User: How can a nanobody grip a patch of helix and loop where greasy side chains lie among charged ones and exposed backbone? The target is an acyl-CoA thioesterase from Alphaproteobacteria.

Target: MTSRTDFAFLFPLRVRWAECDGQGIVFNANYFAFYDHAIWEWTRALGYRTWETAPQFVTAHAECDFKAPARFDDELLIGVRVARFGTKSMEVRTAVFRGEETLNIGKLNYVYVSAGTVEPAAIPADLIDRVTAFERVKPERK

Starting nanobody: QVQLQESGGGLVQPGGSLRLSCAASGTTVSENAMGWYRQAPGKERELVASIFELGIINYAESVEGRFTISRDNVKNTLYLQMNSLKPEDTAMYYCRDLNRNSWGQGTQVTVSS

Structure prediction before any mutation:
């Protein structure tokens, strides 16, 4: 059960007109854009102030479950946390809340890459330490 | 370069309180991710509390509600207020600058059962 209190980081986002489909609800693909935006803001909250100094990852897998629709002008909170570290991989869990209601749950698998490349590399220990100190629910290790 | 000096440890009875201080030089406590860690005999060093540049604070589950991390920008000092102390809190306590990965020498906290 995903709870709002599992997240040290919650990013506020208001749904815009262009993000909704013809049924008046957020078009399913736009939830991944919400995750991407919130994950960058999570990176800033960790203390990485520019793209050039931030750790670099590429997406290996992304999925989400739709629990209830979000609508135009809804005020959402996007939770982001790292659930698990592997040697080169990072599993990020996301959730979309309206108040205490969970609307959407995401799971994204990232692969760490060396700066300026797309070559996989081991996640630096100091990054793992920093994320572990940041997260309310500590990441598992594989 | 970065120097972190802990103080305020000591012997205290269960239920008592202590305030740890970490005086910093070569770094600014308000502009870096800072943390308190502890290590009990025979155990690995563990995170107790952290405070990040934008003010996000986290606590280990075992201390939440009893311990409070804070900082004083004028004195460039990190604090840990420890209330309702338990024998399980007995450990060497370390201050850490997470951005620089710098550690202090530690201060001993002993809670007699």
């Amino acid at each position: 059960m995903t709870s709002r209190t599992d997240f040290a980081f919650l990013f506020p986002l208001r749904v815009r007109w262009a993000e909704c489909d013809g049924q008046g609800i957020v078009f399913n693909a736009n939830y991944f854009a919400f995750y991407d935006h919130a994950i960058w803001e999570w990176t800033r909250a960790l203390g990485y102030r520019t793209w050039e100094t931030a750790p670099q990852f590429v997406t290996a897998h992304a999925e989400c479950d739709f629990k209830a629709p979000a609508r135009f002008d809804d005020e959402l909170l996007i939770g982001v946390r790292v659930a698990r570290f592997g040697t080169k991989s990072m599993e990020v869990r996301t959730a979309v809340f309206r108040g205490e209601e969970t609307l959407n749950i995401g799971k994204l698998n990232y692969v760490y890459v060396s700066a300026g490349t797309v070559e996989p590399a081991a996640i630096p220990a100091d990054l793992i330490d920093r994320v572990t100190a940041f997260e309310r629910v500590k990441p598992e290790r594989k | 370069q970065v120097q972190l000096q802990e103080s305020g440890g000591g012997l205290v009875q269960p239920g008592g309180s202590l305030r740890l201080s970490c005086a910093a030089s070569g770094t600014t406590v308000s502009e870096n991710a800072m943390g308190w860690y502890r290590q009990a005999p025979g155990k690995e060093r563990e995170l107790v509390a952290s405070i990040f540049e934008l003010g996000i604070i986290n606590y280990a589950e075992s201390v939440e509600g009893r311990f409070t991390i804070s900082r004083d920008n004028v004195k460039n000092t990190l604090y840990l207020q420890m209330n309702s102390l338990k024998p399980e809190d007995t450990a060497m306590y370390y201050c850490r600058d997470l951005n620089r990965n710098s550690w202090g020498q530690g201060t001993q906290v002993t809670v007699s059962s």

Advisor: It has to cover the greasy parts while giving any polar group it buries a partner. All structures and binding effects here are computed, with nothing measured. Numbering runs sequentially along each chain, without an antibody scheme.

Initially, the binder's CDR2 loop makes most of the contact, around target Leu46, Arg130, Ala133 and Phe134. Each variant is compared with the parent, the best design so far.

User: Tighter or looser binding after Ser50 to Asp and Asn58 to Ile, both in CDR2?

Advisor: Much looser, by prediction, with no reliable pose. Binder Ser50 and Asn58 hydrogen-bond to the backbone of target Ala133 and Phe134, respectively. Neither new side chain can donate a hydrogen bond, which may explain it.

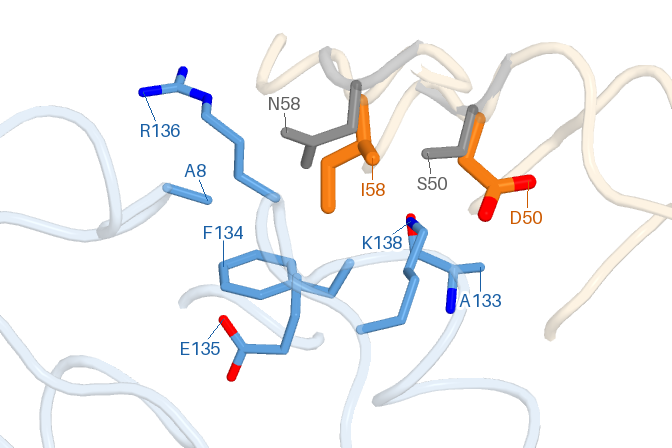
Ser50 to Asp and Asn58 to Ile, overlaid on the parent's pose near target Ala133 and Phe134, with old side chains gray, new ones orange and target residues blue. The close-ups each come from a single predicted structure, whose polar contacts are dashed; a bond that most other predictions lack is treated as absent in the text.

User: Does Leu54 to Ile with Asn58 to Lys weaken the hold?

Advisor: Yes, the predicted hold falls sharply, and the docking is uncertain. Binder Leu54, also in CDR2, only grazes target Arg44 and Ala45. I suspect the long, charged lysine cannot replace Asn58's backbone bond, but the swaps are not separated.

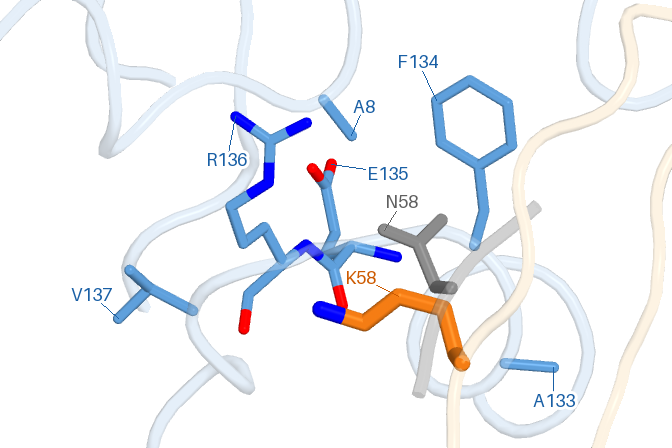
Asn58 to Lys beside target Phe134, Glu135 and Arg136.

User: Should I prioritize Ser50 to Thr with Ile56 to Pro?

Advisor: No, predicted binding falls. Binder Thr50 keeps the bond to target Ala133, Pro56 still lies against target Phe134, and binder Glu53 gains a salt bridge to target Arg130. These contacts don't explain the drop, though proline may strain CDR2.

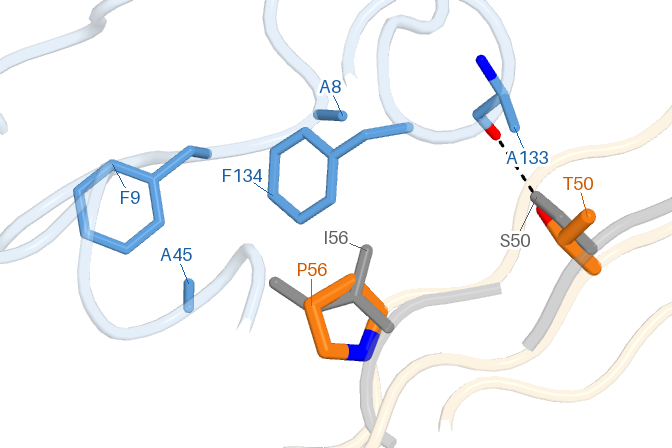
Ser50 to Thr and Ile56 to Pro near target Ala133 and Phe134.

User: Tighter or looser with Ser50 to Thr and, in CDR3, Arg100 to Asn?

Advisor: Tighter in the prediction, so this becomes the parent. Threonine keeps serine's hydroxyl and its contacts with target Ala133, while adding a methyl group. Binder position 100 makes no lasting contact either way, so the source of the gain is unclear.

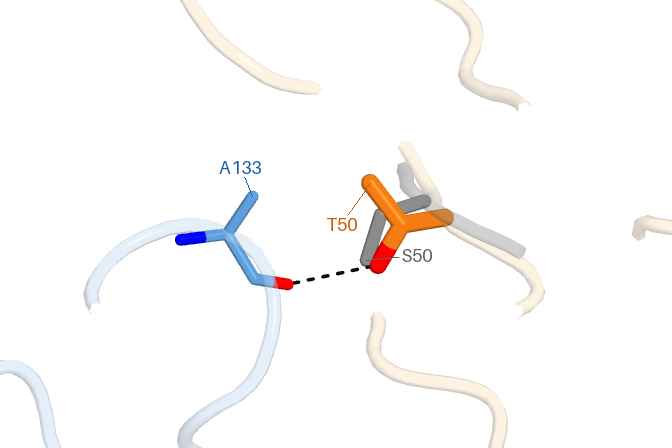
Ser50 to Thr beside target Ala133.

User: Do Phe52 to Trp, Ile56 to Val and Asn99 to Val loosen the grip?

Advisor: Yes, the modelled grip is far weaker, with no dependable pose. In the parent, Phe52 nestles among target Leu46, Arg130, Ala133 and Phe134, and Ile56 touches target Ala8 and Phe134. Binder Asn99, in CDR3, hydrogen-bonds to target Arg130. Valine's side chain cannot do that, but any of the swaps could contribute.

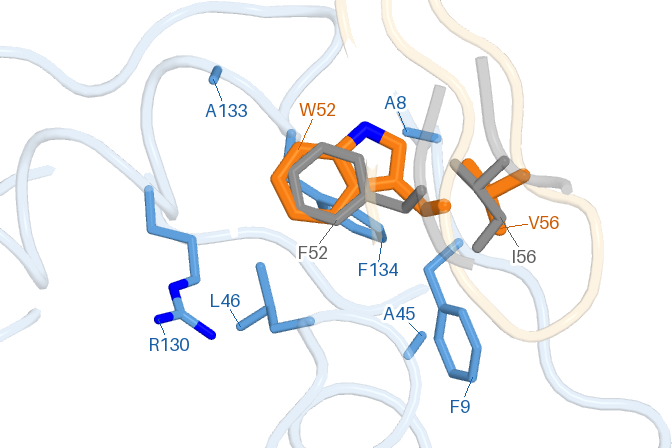
Phe52 to Trp and Ile56 to Val among target Ala8, Leu46, Arg130 and Phe134.

User: Is Leu54 to Gly with Asn99 to Ser worth prioritizing?

Advisor: No, expected binding drops. Glycine gives up the light touch on target Arg44 and Ala45, and the shorter serine only brushes target Arg130, without the hydrogen bond. Either loss could matter.

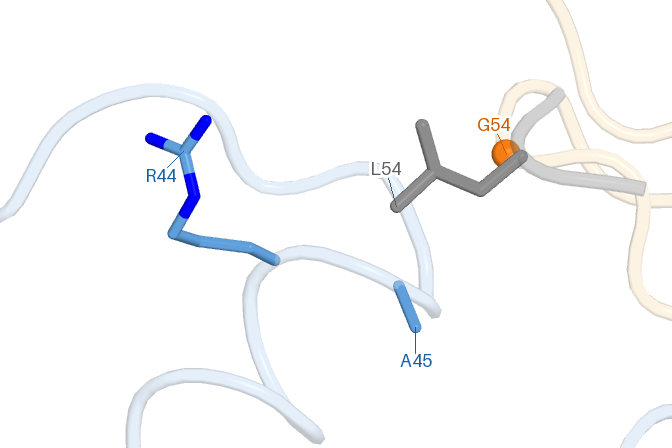
Leu54 to Gly near target Arg44 and Ala45.

User: Tighter or looser after Asn58 to Asp alone?

Advisor: Far looser, as computed, with no settled pose. This parent's Asn58 rests on target Phe134 and bonds to the backbone of target Glu135. Aspartate has nearly the same shape, so the likely trouble is trading an amide donor for a negative charge near backbone oxygens.

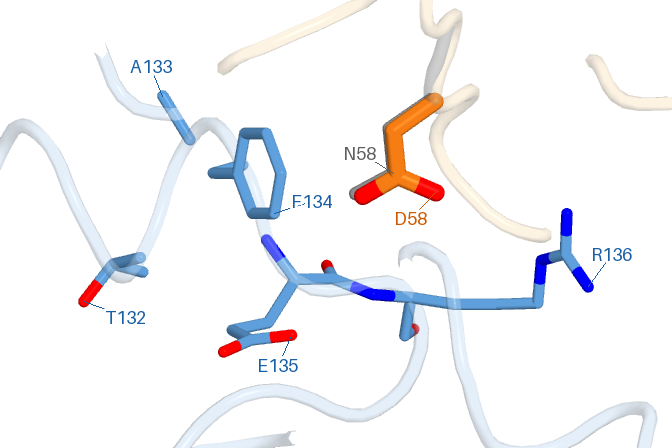
Asn58 to Asp, overlaid on the parent's pose by target Phe134 and Glu135.

User: Does Thr50 to Met with Leu98 to Asp reduce the hold?

Advisor: Yes, the predicted reduction is large, and no pose is convincing. Methionine is bulkier and lacks the hydroxyl that bonds to target Ala133. Aspartate adds charge where CDR3's Leu98 skims target Arg130 and Ala133. Their effects can't be told apart.

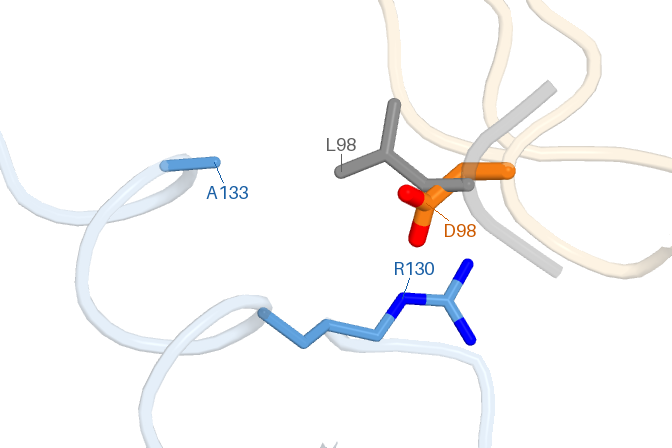
Leu98 to Asp near target Arg130 and Ala133.

User: Should I prioritize Ala33 to Asn, Phe52 to Pro and Leu54 to Phe together?

Advisor: No, predicted binding falls steeply, leaving no credible pose. Removing the binder's central aromatic ring from target Leu46 and Phe134 is the likeliest cause. The other swaps enlarge residues that make only glancing contact, including CDR1's Ala33 near target Arg130.

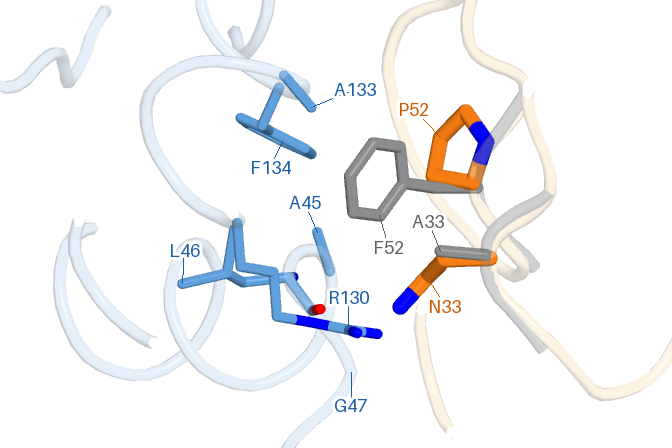
Phe52 to Pro and Ala33 to Asn, overlaid on the parent's pose near target Leu46, Arg130 and Phe134.

User: Tighter or looser with Phe52 to Trp, Leu98 to Arg and Asn99 to Leu?

Advisor: Much looser in the model, with no reliable placement. Target Arg130 would lose its hydrogen bond from binder Asn99 and gain a positive neighbor. That could be enough, so tryptophan itself remains unjudged.

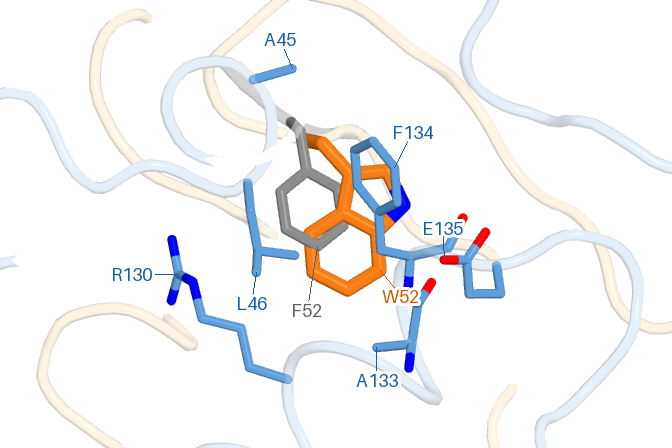
Phe52 to Trp, overlaid on the parent's pose among target Leu46, Arg130, Ala133 and Phe134.

User: Does Asn58 to Pro weaken the grip?

Advisor: Yes, the computed grip weakens. Proline still touches target Phe134 but loses the bond to target Glu135. Binder Thr50 also loses its bond to target Ala133, and Phe52 its contact with target Arg130, suggesting the disturbance spreads along CDR2.

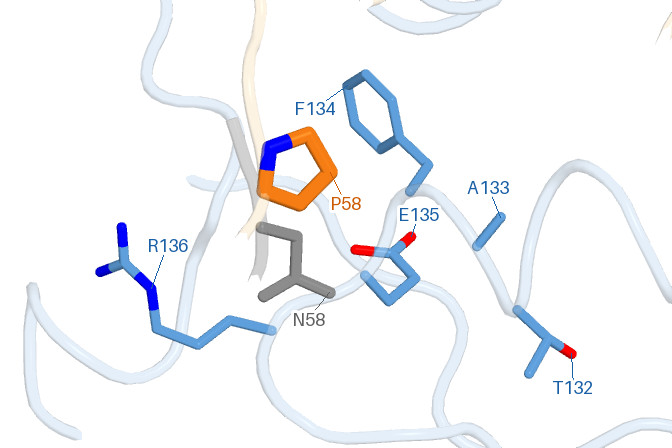
Asn58 to Pro beside target Phe134 and Glu135.

User: Would you prioritize Asn58 to Leu?

Advisor: No, expected binding drops sharply, and the pose is unresolved. Leucine is close to asparagine in size but cannot bond to the target backbone at Glu135. Every replacement so far fits a need for a small, neutral hydrogen-bond donor here.

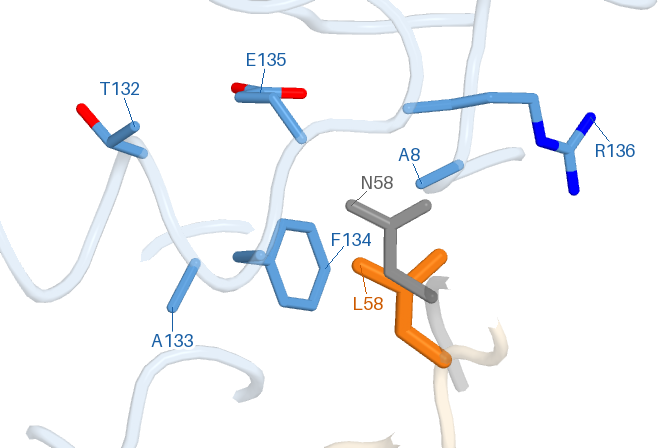
Asn58 to Leu near target Phe134, Glu135 and Arg136.

User: Tighter or looser after Ile56 to Val alone?

Advisor: Predicted tighter, making this the new parent. Valine touches target Ala8 and Phe134 just as isoleucine does, so the contacts don't explain the gain. Being one carbon smaller may ease the fit.

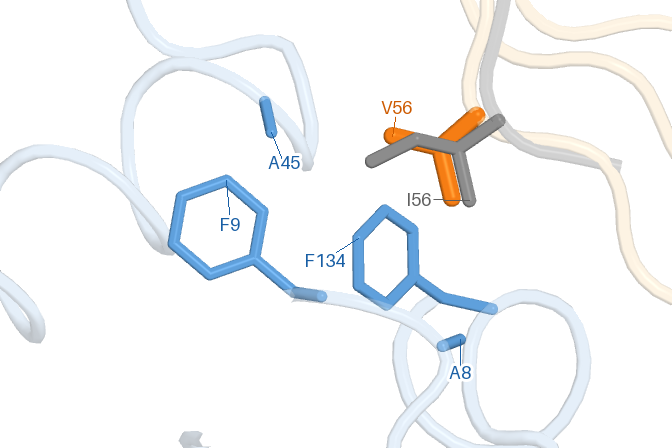
Ile56 to Val near target Ala8, Phe9 and Phe134.

User: Do Leu54 to Val, Arg96 to Gly and Asn99 to His reduce the hold?

Advisor: Yes, the modelled hold is greatly reduced, with no trustworthy pose. Glycine removes CDR3's salt bridge to target Asp129, histidine may disturb the bond to target Arg130, and valine has less reach toward target Ala45. No single cause is isolated.

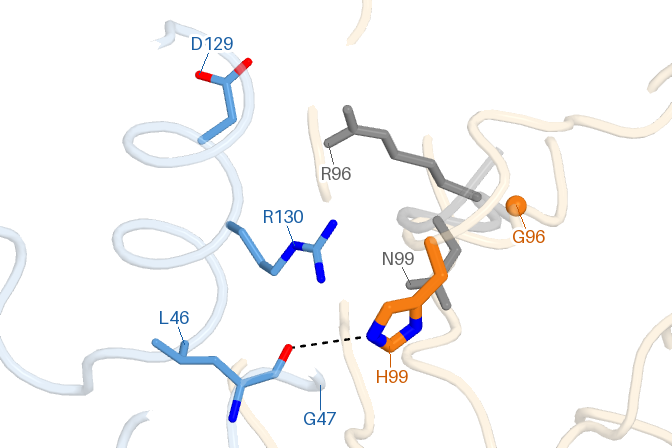
Arg96 to Gly and Asn99 to His near target Asp129 and Arg130.

User: Should I prioritize Phe52 to Trp, Glu53 to Tyr and Asn99 to Asp?

Advisor: Yes, predicted binding rises, and this becomes the parent. Binder Trp52 covers the same target residues as phenylalanine. Tyr53 gives up glutamate's salt bridge to target Arg130, but lies against target Ala45, Leu46 and Gly47 and forms a backbone-to-backbone hydrogen bond with Ala45. Binder Asp99 now salt-bridges Arg130.

Elsewhere, binder Val56 reaches target Phe9, while Asn58 bonds to the backbone of target Phe134 and Leu98's backbone bonds to target Arg130. Binder Thr50 loses its packing on target Ala133, and Arg96 its salt bridge. The swaps share the credit, but tryptophan is evidently acceptable here, so its earlier setbacks may reflect the greasy residues at binder position 99.

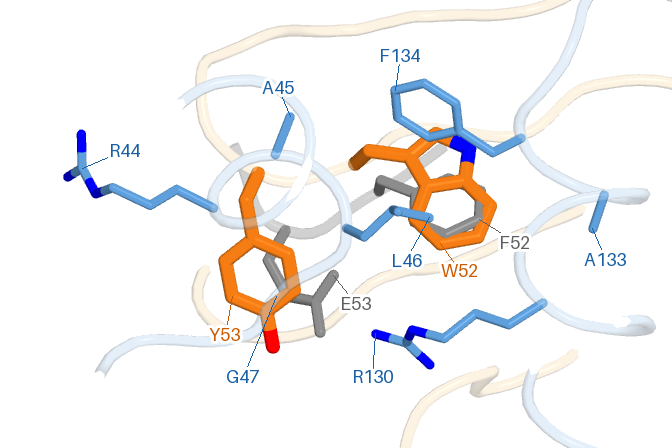
Phe52 to Trp and Glu53 to Tyr among target Ala45, Leu46, Gly47, Arg130 and Phe134.

User: Tighter or looser after Trp52 to Tyr?

Advisor: Far looser by prediction, with no clear pose. Phenylalanine and tryptophan both fit this spot in their respective designs, so tyrosine's hydroxyl may end up without a partner beside target Leu46 and Phe134.

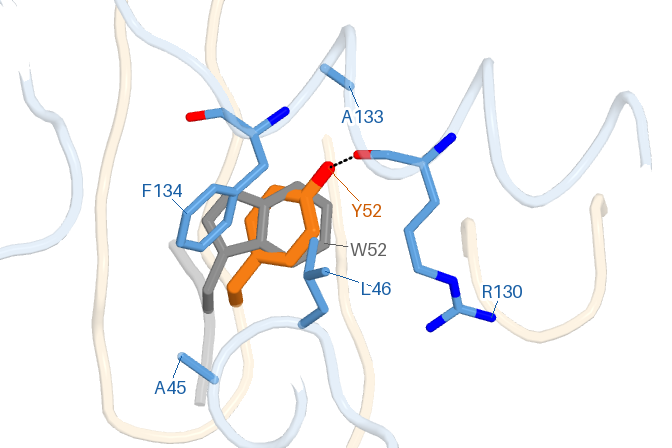
Trp52 to Tyr among target Leu46, Arg130, Ala133 and Phe134.

User: Do Ala33 to Thr, Tyr53 to Ile and Leu98 to Pro weaken the hold?

Advisor: Yes, the expected hold is far weaker, and the docking is unreliable. Isoleucine removes the ring lying along target Ala45 to Gly47. Proline may distort the backbone that bonds to target Arg130, and threonine adds bulk near that arginine. Any could contribute.

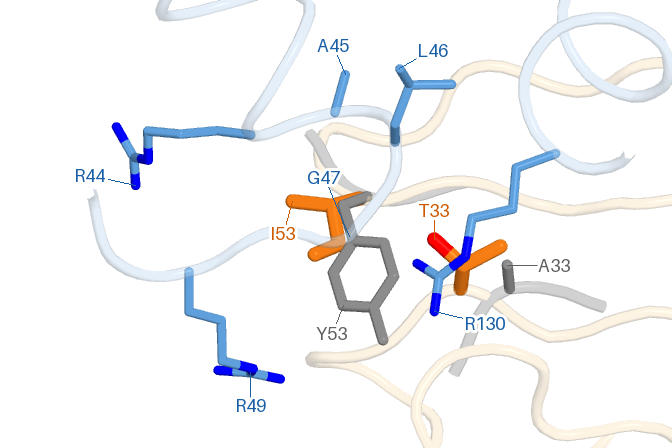
Tyr53 to Ile and Ala33 to Thr near target Ala45, Leu46, Gly47 and Arg130.

User: Which design comes out best overall?

Advisor: The current parent, carrying Thr50, Trp52, Tyr53, Val56, Asp99 and Asn100. It is predicted to bind far better than the start, with a confidently modelled interface.

Final nanobody: QVQLQESGGGLVQPGGSLRLSCAASGTTVSENAMGWYRQAPGKERELVATIWYLGVINYAESVEGRFTISRDNVKNTLYLQMNSLKPEDTAMYYCRDLDNNSWGQGTQVTVSS

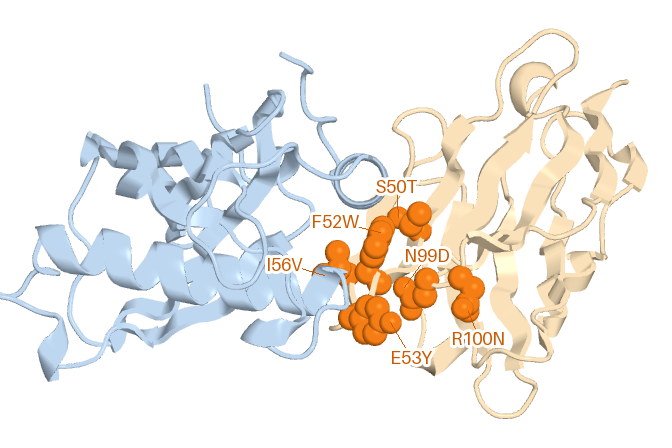
The final complex, with the target pale blue, the binder pale orange and side chains that differ from the start as orange spheres.

User: What does this target want from a binder?

Advisor: The predictions favor a nonpolar aromatic face at binder position 52, tryptophan or phenylalanine, over target Leu46, Arg130, Ala133 and Phe134. Around it, they favor a compact valine at 56 and, as part of a combined change, tyrosine at 53 along the target's Ala45 to Gly47.

The target's exposed backbone from Ala133 to Glu135 appears to want small, neutral donors, supplied by binder Thr50 and Asn58. Target Arg130 suits a polar or acidic partner, here Asp99. In the binder's framework, Leu47 rests on target Ala133 and Glu64 salt-bridges target Arg136.

The clearest things to avoid are replacing Asn58 and putting tyrosine at 52. Prolines in the contact loops, bulk or charge at 50 and greasy residues at 99 also look unfavorable, though that evidence comes mostly from combined swaps.